Mutating a minibinder against a Paracoccaceae phosphohydrolase

An isoleucine near the end of a target helix offered a binder both a greasy side chain to pack against and a backbone group to hydrogen bond with. It belonged to a metal dependent phosphohydrolase from Paracoccaceae, and the binder was a 63-residue minibinder. All structures and binding outcomes here were predicted by computation, and none came from an assay.

Target sequence, possibly one domain of the protein: MGVPFQTADGLIDLTALSPRDVSAWRVADALAKINRFSGRTPEPWSVAAHSVLVARLVDAPEQKAWALLHDAHEAILGDMTSPAVAFIAEHGLPYAGATVRECIDRAKARVDRVIGAAWAVAPRPRAAEIVQADRIALQAEMAIFFGASPVLEHPDDAERIERALAIIDELPVGQNWRVAREVWLGHARSFAREGLLRLPAEDHPRDCHGAARLTRKENDRWAL

Starting binder: MDDGFSPAQQAMLRDLAAILDGVRDNPPRRAATKEERRYLREILRALGGDPRFARFLRRRAAR

The two are predicted to dock like this:
């Protein structure tokens, strides 16, 4: 085993991730338990809740699937905040910072390729609409959790932040991680019904809620 | 803050600042309430297209 990673489903090798390691249930369950901002908000606010918000802020249907999945690599790598990355990158030898950032980016990209293949969604890390939705989500989150003043860079930003707040009010994702998991799964299932992504195969009876299960005739082969 | 806002708009700006300051400053730490988020939404709708509002928010962010 190259890079062992302990999960409730046993040890997995991060250098040889499979589609089951990034199944809908496993991604949703992990992201709902990972709080943004290193958990420093007054109330829990998960990566799952953030991902739903970003997907709802995206208008182009072909981009909604990746918007929902854009931080799904954090189910494997954890959520490393931008300040934490900056601090780590500035530590040590004078030239090591650029290398550290490149290593982190390459690890994310590798996991994103596994997710993209498993979910049948091309990764879109630089798609302008997703990048802007993520920025708008951050502005709304910073205002409501930290009282930060929003920065309006574009003429439509106030309208978009208003929409983000409306979405937060509609969705009961904020205080209960189990609810956030189920809402994230609900969006994933809805996108699958629309043909925007494919739910990855599950090999265990505890698959995502209401998702189609993959059944094999030879159950003993799934006991690897 | 002389930016030409009407008295009603000035009240909105004071209320926005009070909400954000309350979230930032007051123990015990809490998120904005549902009522506060609703009012923030009303203020954003009312002032959001005004370049003077963007300047107000930027000045406040620099504090």
């Amino acid at each position: 085993m190259g890079v062992p990673f302990q999960t409730a489903d046993g040890l997995i090798d991060l250098t040889a991730l499979s589609p089951r390691d990034v199944s809908a249930w496993r991604v949703a369950d992990a992201l709902a338990k990972i709080n943004r901002f290193s958990g420093r908000t007054p109330e829990p606010w998960s990566v799952a809740a953030h991902s739903v918000l970003v997907a709802r802020l995206v208008d182009a249907p072909e981009q909604k699937a990746w918007a929902l999945l854009h931080d799904a690599h954090e189910a494997i790598l954890g959520d490393m905040t931008s300040p934490a990355v900056a601090f780590i990158a500035e530590h040590g030898l004078p030239y090591a910072g650029a290398t550290v950032r490149e290593c982190i980016d390459r690890a994310k990209a590798r996991v994103d390729r596994v997710i993209g293949a498993a979910w049948a969604v091309a990764p879109r890390p630089r798609a302008a609409e997703i990048v802007q939705a993520d920025r708008i989500a951050l502005q709304a989150e910073m205002a409501i959790f930290f009282g930060a003043s929003p920065v309006l860079e574009h003429p439509d930003d106030a309208e978009r932040i208003e929409r983000a707040l409306a979405i937060i009010d509609e969705l009961p994702v904020g205080q209960n991680w189990r609810v956030a998991r189920e809402v994230w799964l609900g969006h994933a299932r809805s996108f699958a019904r629309e043909g925007l992504l494919r739910l990855p195969a599950e090999d265990h009876p505890r698959d995502c809620h209401g998702a189609a299960r993959l059944t094999r005739k030879e159950n003993d082969r799934w006991a690897l | 803050m002389d930016d030409g806002f009407s008295p009603a708009q000035q009240a909105m700006l004071r209320d926005l600042a009070a909400i954000l300051d309350g979230v930032r400053d007051n123990p015990p730490r809490r998120a904005a309430t549902k009522e506060e988020r609703r009012y923030l939404r009303e203020i954003l709708r009312a002032l959001g297209g005004d370049p003077r509002f963007a300047r107000f928010l930027r000045r406040r962010a620099a504090r």

That isoleucine, target I144, began in contact with binder A32 and R37. The binder's first helix lay against target A143, F145, F146 and G147, its second against the stretch from target A158 to D169, and its third against the target loop carrying S149 and L152. Mutations were always made in the binder, and each design was compared with the parent sequence, meaning the best one up to that point.

R37->H with R41->M was predicted to impair binding severely. Both arginines, in the second helix, had formed salt bridges with target D169. H37 touched more of the target and hydrogen bonded to the backbone of target L165, while M41 kept the packing on target E162, L165 and A166. Neither replaced the positive charge, which probably mattered on this acidic surface. The parent sequence stayed.

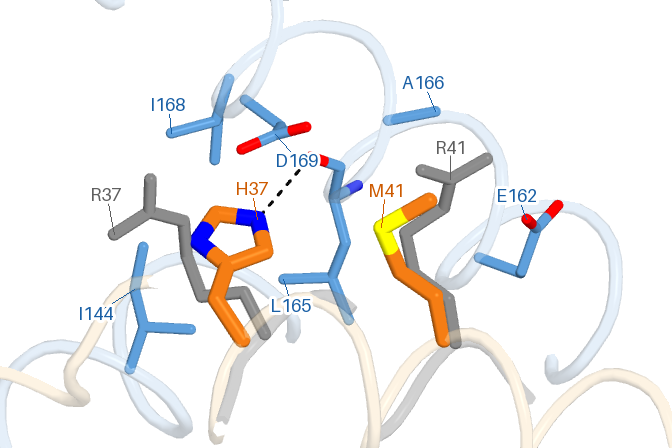
R37->H and R41->M near target I144, E162, L165 and D169, with old side chains in gray, new ones in orange and target residues in blue. The close-ups each come from a single predicted structure, whose polar contacts are dashed; some don't hold up in repeat predictions, and the text doesn't count them.

A17->S came out ahead in the prediction and was carried forward. Neither alanine nor serine made steady contact with the target from this position in the first helix. Elsewhere, binder R60 gained a hydrogen bond to the backbone of target G147, so the benefit may have been indirect.

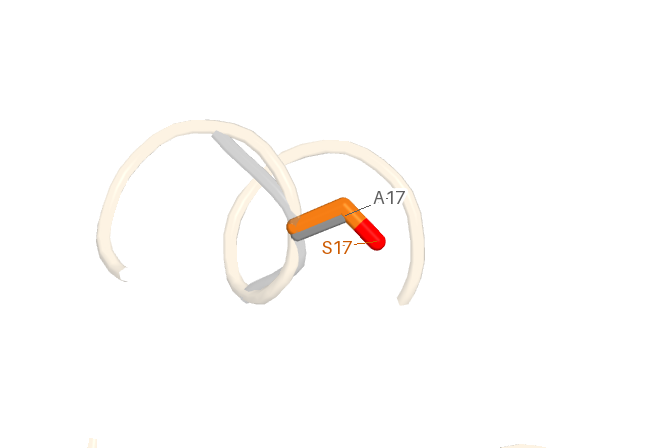
A17->S, with no target residue close enough to be drawn.

The next design, R60->Q, was predicted to impair binding and was dropped. From the third helix, arginine had hydrogen bonded to target S149 and the backbone of target G147. Glutamine only packed on S149, perhaps because it lacks arginine's reach and array of donors. New contacts from binder L20 and L57 to that serine did not make up the difference.

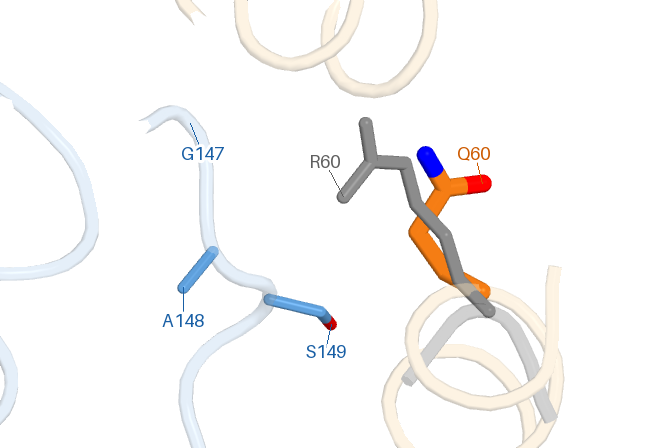
R60->Q beside target G147, A148 and S149.

With R29->P and E35->A together, the design came out ahead in the prediction and became the parent sequence. Proline packed on target P42 as arginine had, and position 35, in the second helix, made no steady contact either way. Binder R38 gained a salt bridge with target D169. Proline may have stiffened its loop, or losing the glutamate may have freed R38, but the two mutations were not tested separately.

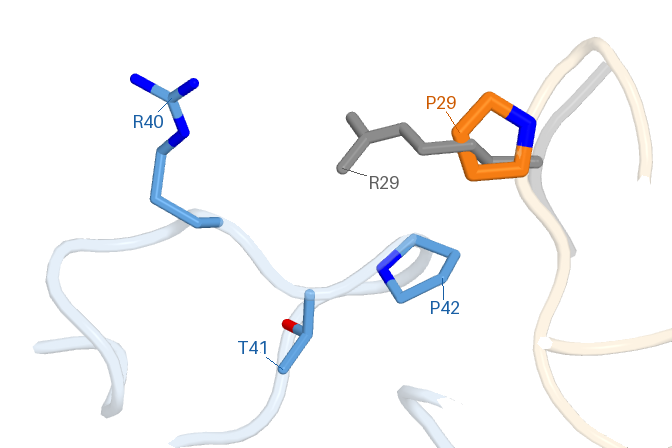
R29->P beside target R40, T41 and P42.

L20->K plus P29->W fell far behind in the prediction and was discarded. Leucine in the first helix had packed on target A143 and G147, whereas lysine kept only G147. Tryptophan spread from target P42 onto R40, T41 and F146. Despite some gains elsewhere, binder V23 lost target F145, R38 lost its salt bridge and R60 lost its bond to target G147. A charge in a nonpolar patch or a bulky loop residue could each have shifted the fit.

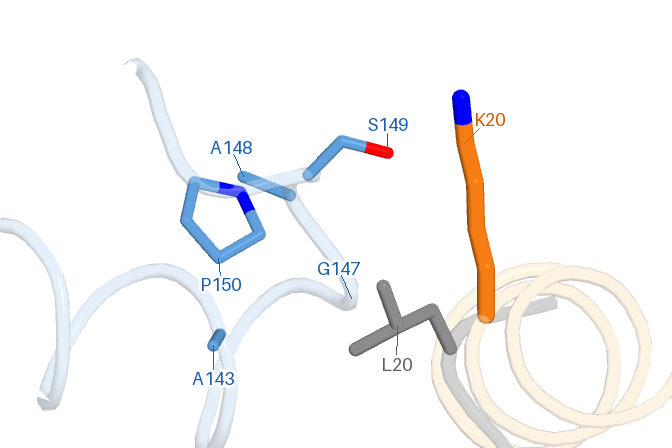
L20->K near target A143, G147 and S149.

V23->W, a single mutation in the first helix, was predicted to impair binding sharply. Valine had fitted against target F145, F146 and G147, and tryptophan lost F145. Binder P29 also came off target P42, and the R38 salt bridge disappeared. The large ring seemed too much for a space that suited a small branched side chain, so valine was kept.

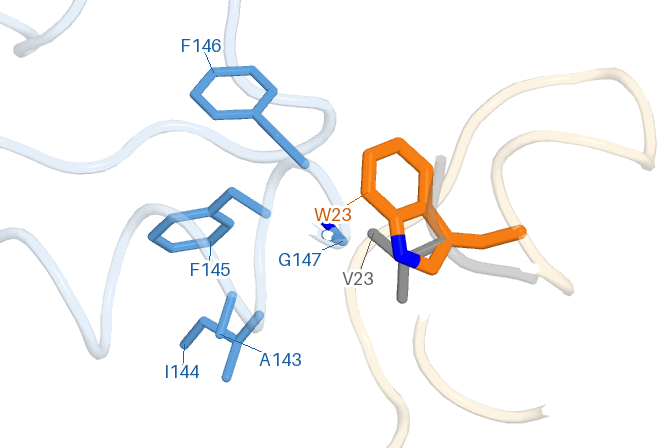
V23->W against the target stretch from A143 to G147.

Pairing L44->H with L57->I put the design far behind in the prediction. In the parent sequence, which was retained, L44 of the second helix packed on target A158, I161 and E162, and L57 of the third on target P150 and L152. The variant could not be placed on the target with confidence, so its contacts were unknown. Histidine's polarity and isoleucine's different branching were both plausible causes.

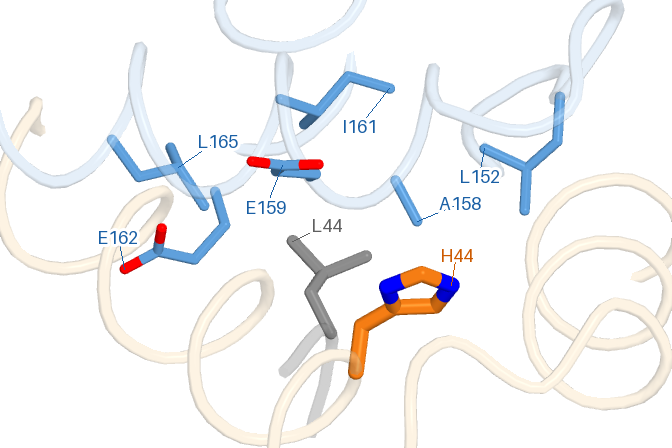
L44->H laid onto the parent's pose, near target A158, I161, E162 and L165.

For L40->K with R60->H, binding was predicted to be greatly impaired, and neither was kept. Binder L40, in the second helix, had only grazed target L165, while R60 had hydrogen bonded to target G147 and S149. No reliable binding position emerged. Histidine was probably too short to stand in for arginine, and lysine may have disturbed the binder's own packing.

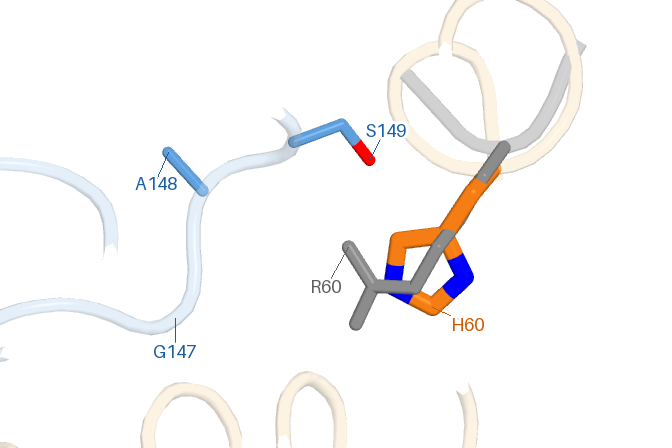
R60->H laid onto the parent's pose, beside target G147, A148 and S149.

A32->N and R37->T together came out a long way behind in the prediction and were set aside. The loop residue A32 had made a backbone-to-backbone hydrogen bond with target I144, and asparagine kept only the packing there. Threonine touched target L165 but gave up arginine's contact with I144 and its salt bridge to target D169. Binder K34 picked up that aspartate, evidently without making good the losses.

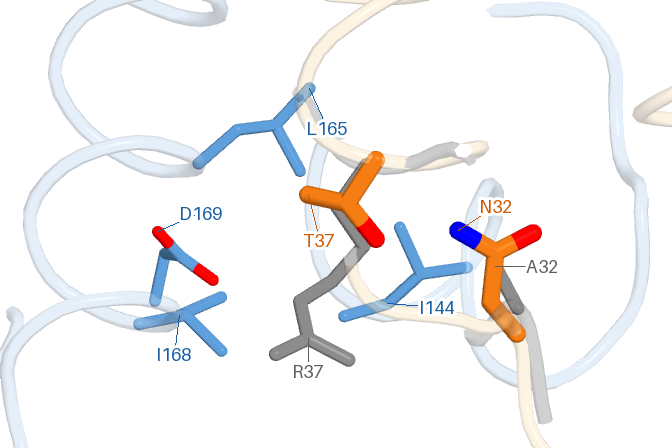
R37->T and A32->N near target I144, L165, I168 and D169.

L57->V alone was predicted to impair binding heavily. Leucine had spanned target P150 and L152, but the shorter valine reached only L152. Valine also favors a helix less, as does the isoleucine tried earlier, so both reach and helix stability may have counted. Leucine stayed.

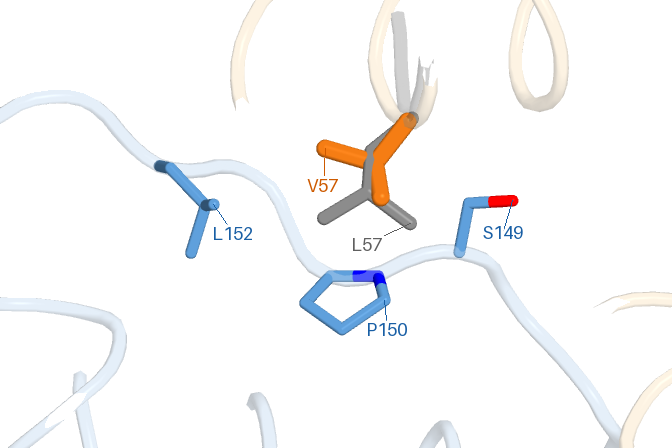
L57->V beside target S149, P150 and L152.

The design carrying P29->E and R60->Y came out behind in the prediction and was not adopted. Glutamate hardly met target P42, where proline had packed. Tyrosine lay on target S149 without arginine's hydrogen bonds, and binder L57 gained a backbone bond to that serine. This resembled the glutamine design, although position 29 could have shared in the loss.

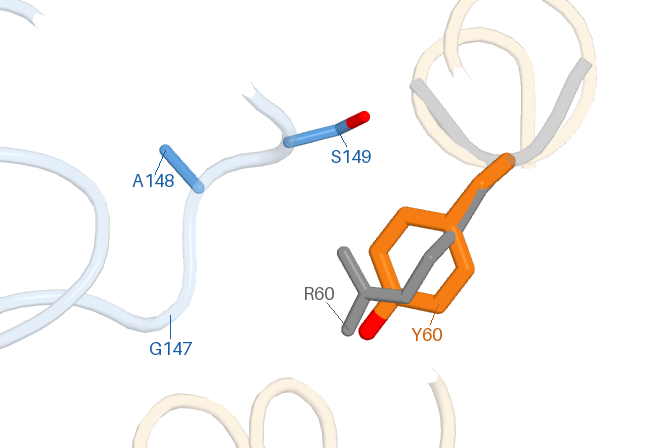
R60->Y beside target G147, A148 and S149.

G48->W with A54->I came out about level in the prediction, leaving the parent sequence in place. Loop glycine had just brushed target P155 and A158, while tryptophan packed on target A158, E159 and E162. Isoleucine, in the third helix, added target P155 to the L152 contact. Meanwhile binder F53 lost target L152, L57 lost target P150 and R38 lost its salt bridge, so the extra bulk appeared to trade one set of contacts for another.

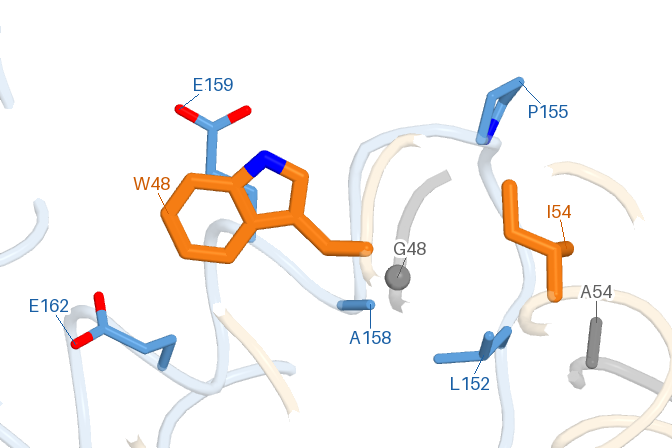
G48->W and A54->I near target L152, P155, A158, E159 and E162.

A35->E combined with I43->F was predicted to impair binding and was dropped. Neither position in the second helix made steady contact with the target, before or after. Binder L57 gained packing on target S149, but R38 lost the bridge to target D169 that had appeared when E35 was removed. That fitted the idea of glutamate competing for R38, though phenylalanine could equally have altered the binder's packing.

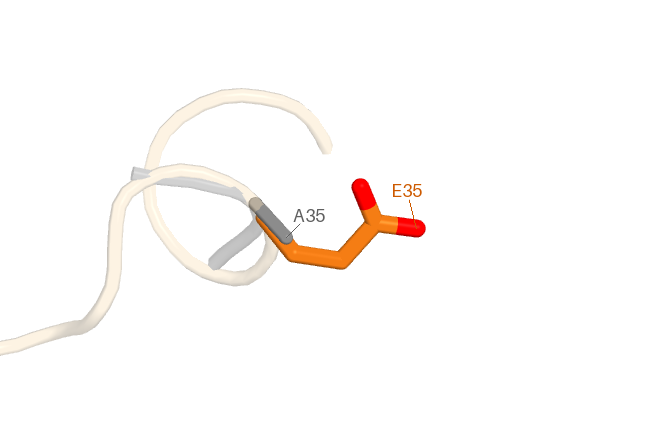
A35->E, with no target residue near enough to be drawn.

L20->M and R41->W left the design far behind in the prediction, and both were discarded. Methionine kept leucine's contacts and added target S149 and P150. Tryptophan packed where arginine had but could not form its salt bridge, which in this parent went to target E162. Binder R37 also lost its bridge, L57 its contact with target P150, and R60 its bond to target G147. As with M41, packing without charge seemed insufficient, though M20 may have crowded its neighbors.

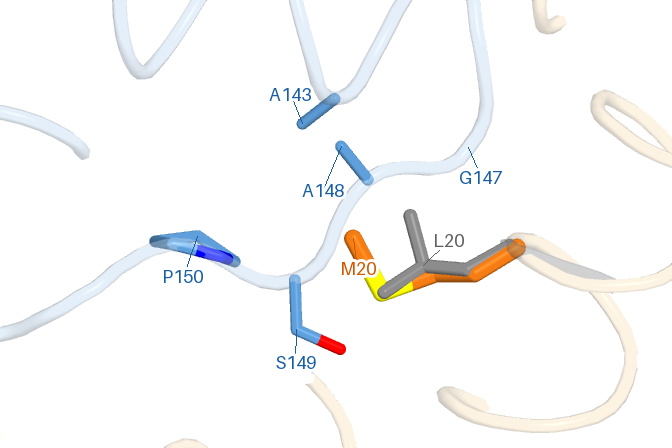
L20->M near target A143, G147, S149 and P150.

Binding was predicted to be badly impaired by A31->Y with K34->R, so the parent sequence stood. Tyrosine kept the loop alanine's contact with target F145 and added target E43. Lysine at the start of the second helix had scarcely reached target D169, whereas arginine hydrogen bonded to its backbone. The R38 salt bridge was lost, but the contacts did not explain so large a drop.

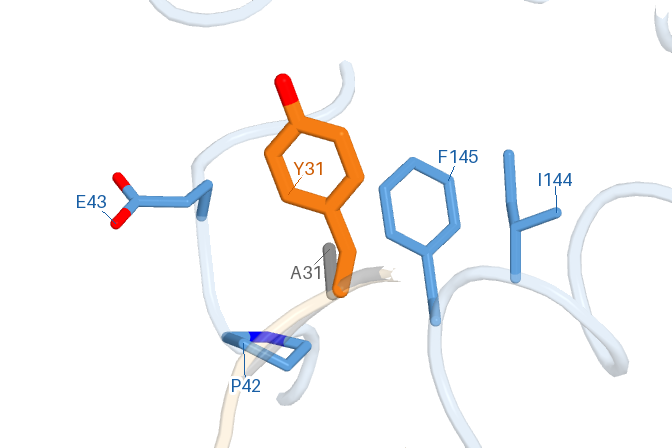
A31->Y near target P42, E43, I144 and F145.

A8->E with E42->Q was predicted to improve binding and was carried forward. These positions, in the first and second helices, had no steady target contact in either form. Removing a negative charge from the helix facing target E162 and D169 may have helped, but the contacts gave no explanation.

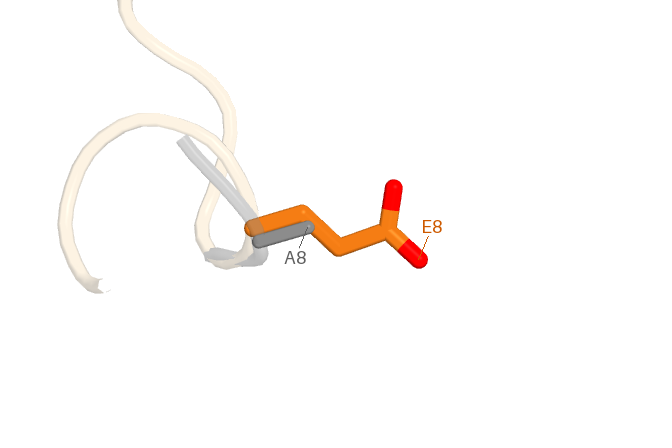
A8->E, with no target residue within drawing distance.

That design was the best overall and came out far ahead of the start in the prediction, with a confidently modelled interface. It carried A8->E, A17->S, R29->P, E35->A and E42->Q, of which only position 29 steadily touched the target.

Final binder: MDDGFSPEQQAMLRDLSAILDGVRDNPPPRAATKAERRYLRQILRALGGDPRFARFLRRRAAR

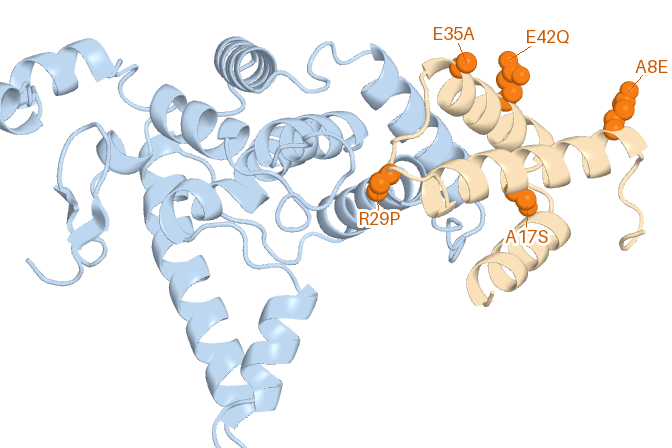
The whole final complex, with the target in pale blue, the binder in pale orange and side chains that differ from the start as orange spheres.

For this target, the predictions favored arginines at binder positions 37, 41 and 45 facing target D169 and E162, and another at 60 to hydrogen bond with target G147 and S149. They favored closely fitting nonpolar side chains: binder L20 and V23 on target A143 to G147, L44 on target A158 and I161, and F53 and L57 on target L152. The favored loop had proline at 29 and alanines at 31 and 32, with the backbone of 32 bonded to target I144. The clearest things to avoid were bulk at 23, a shorter branched residue at 57 and glutamine in place of R60. Evidence from paired mutations also argued against removing the charge at 37 or 41, or putting polar groups at 20, 40 or 44. Larger side chains that merely added contacts brought no predicted gain, and the improvements came with modest changes around an intact interface.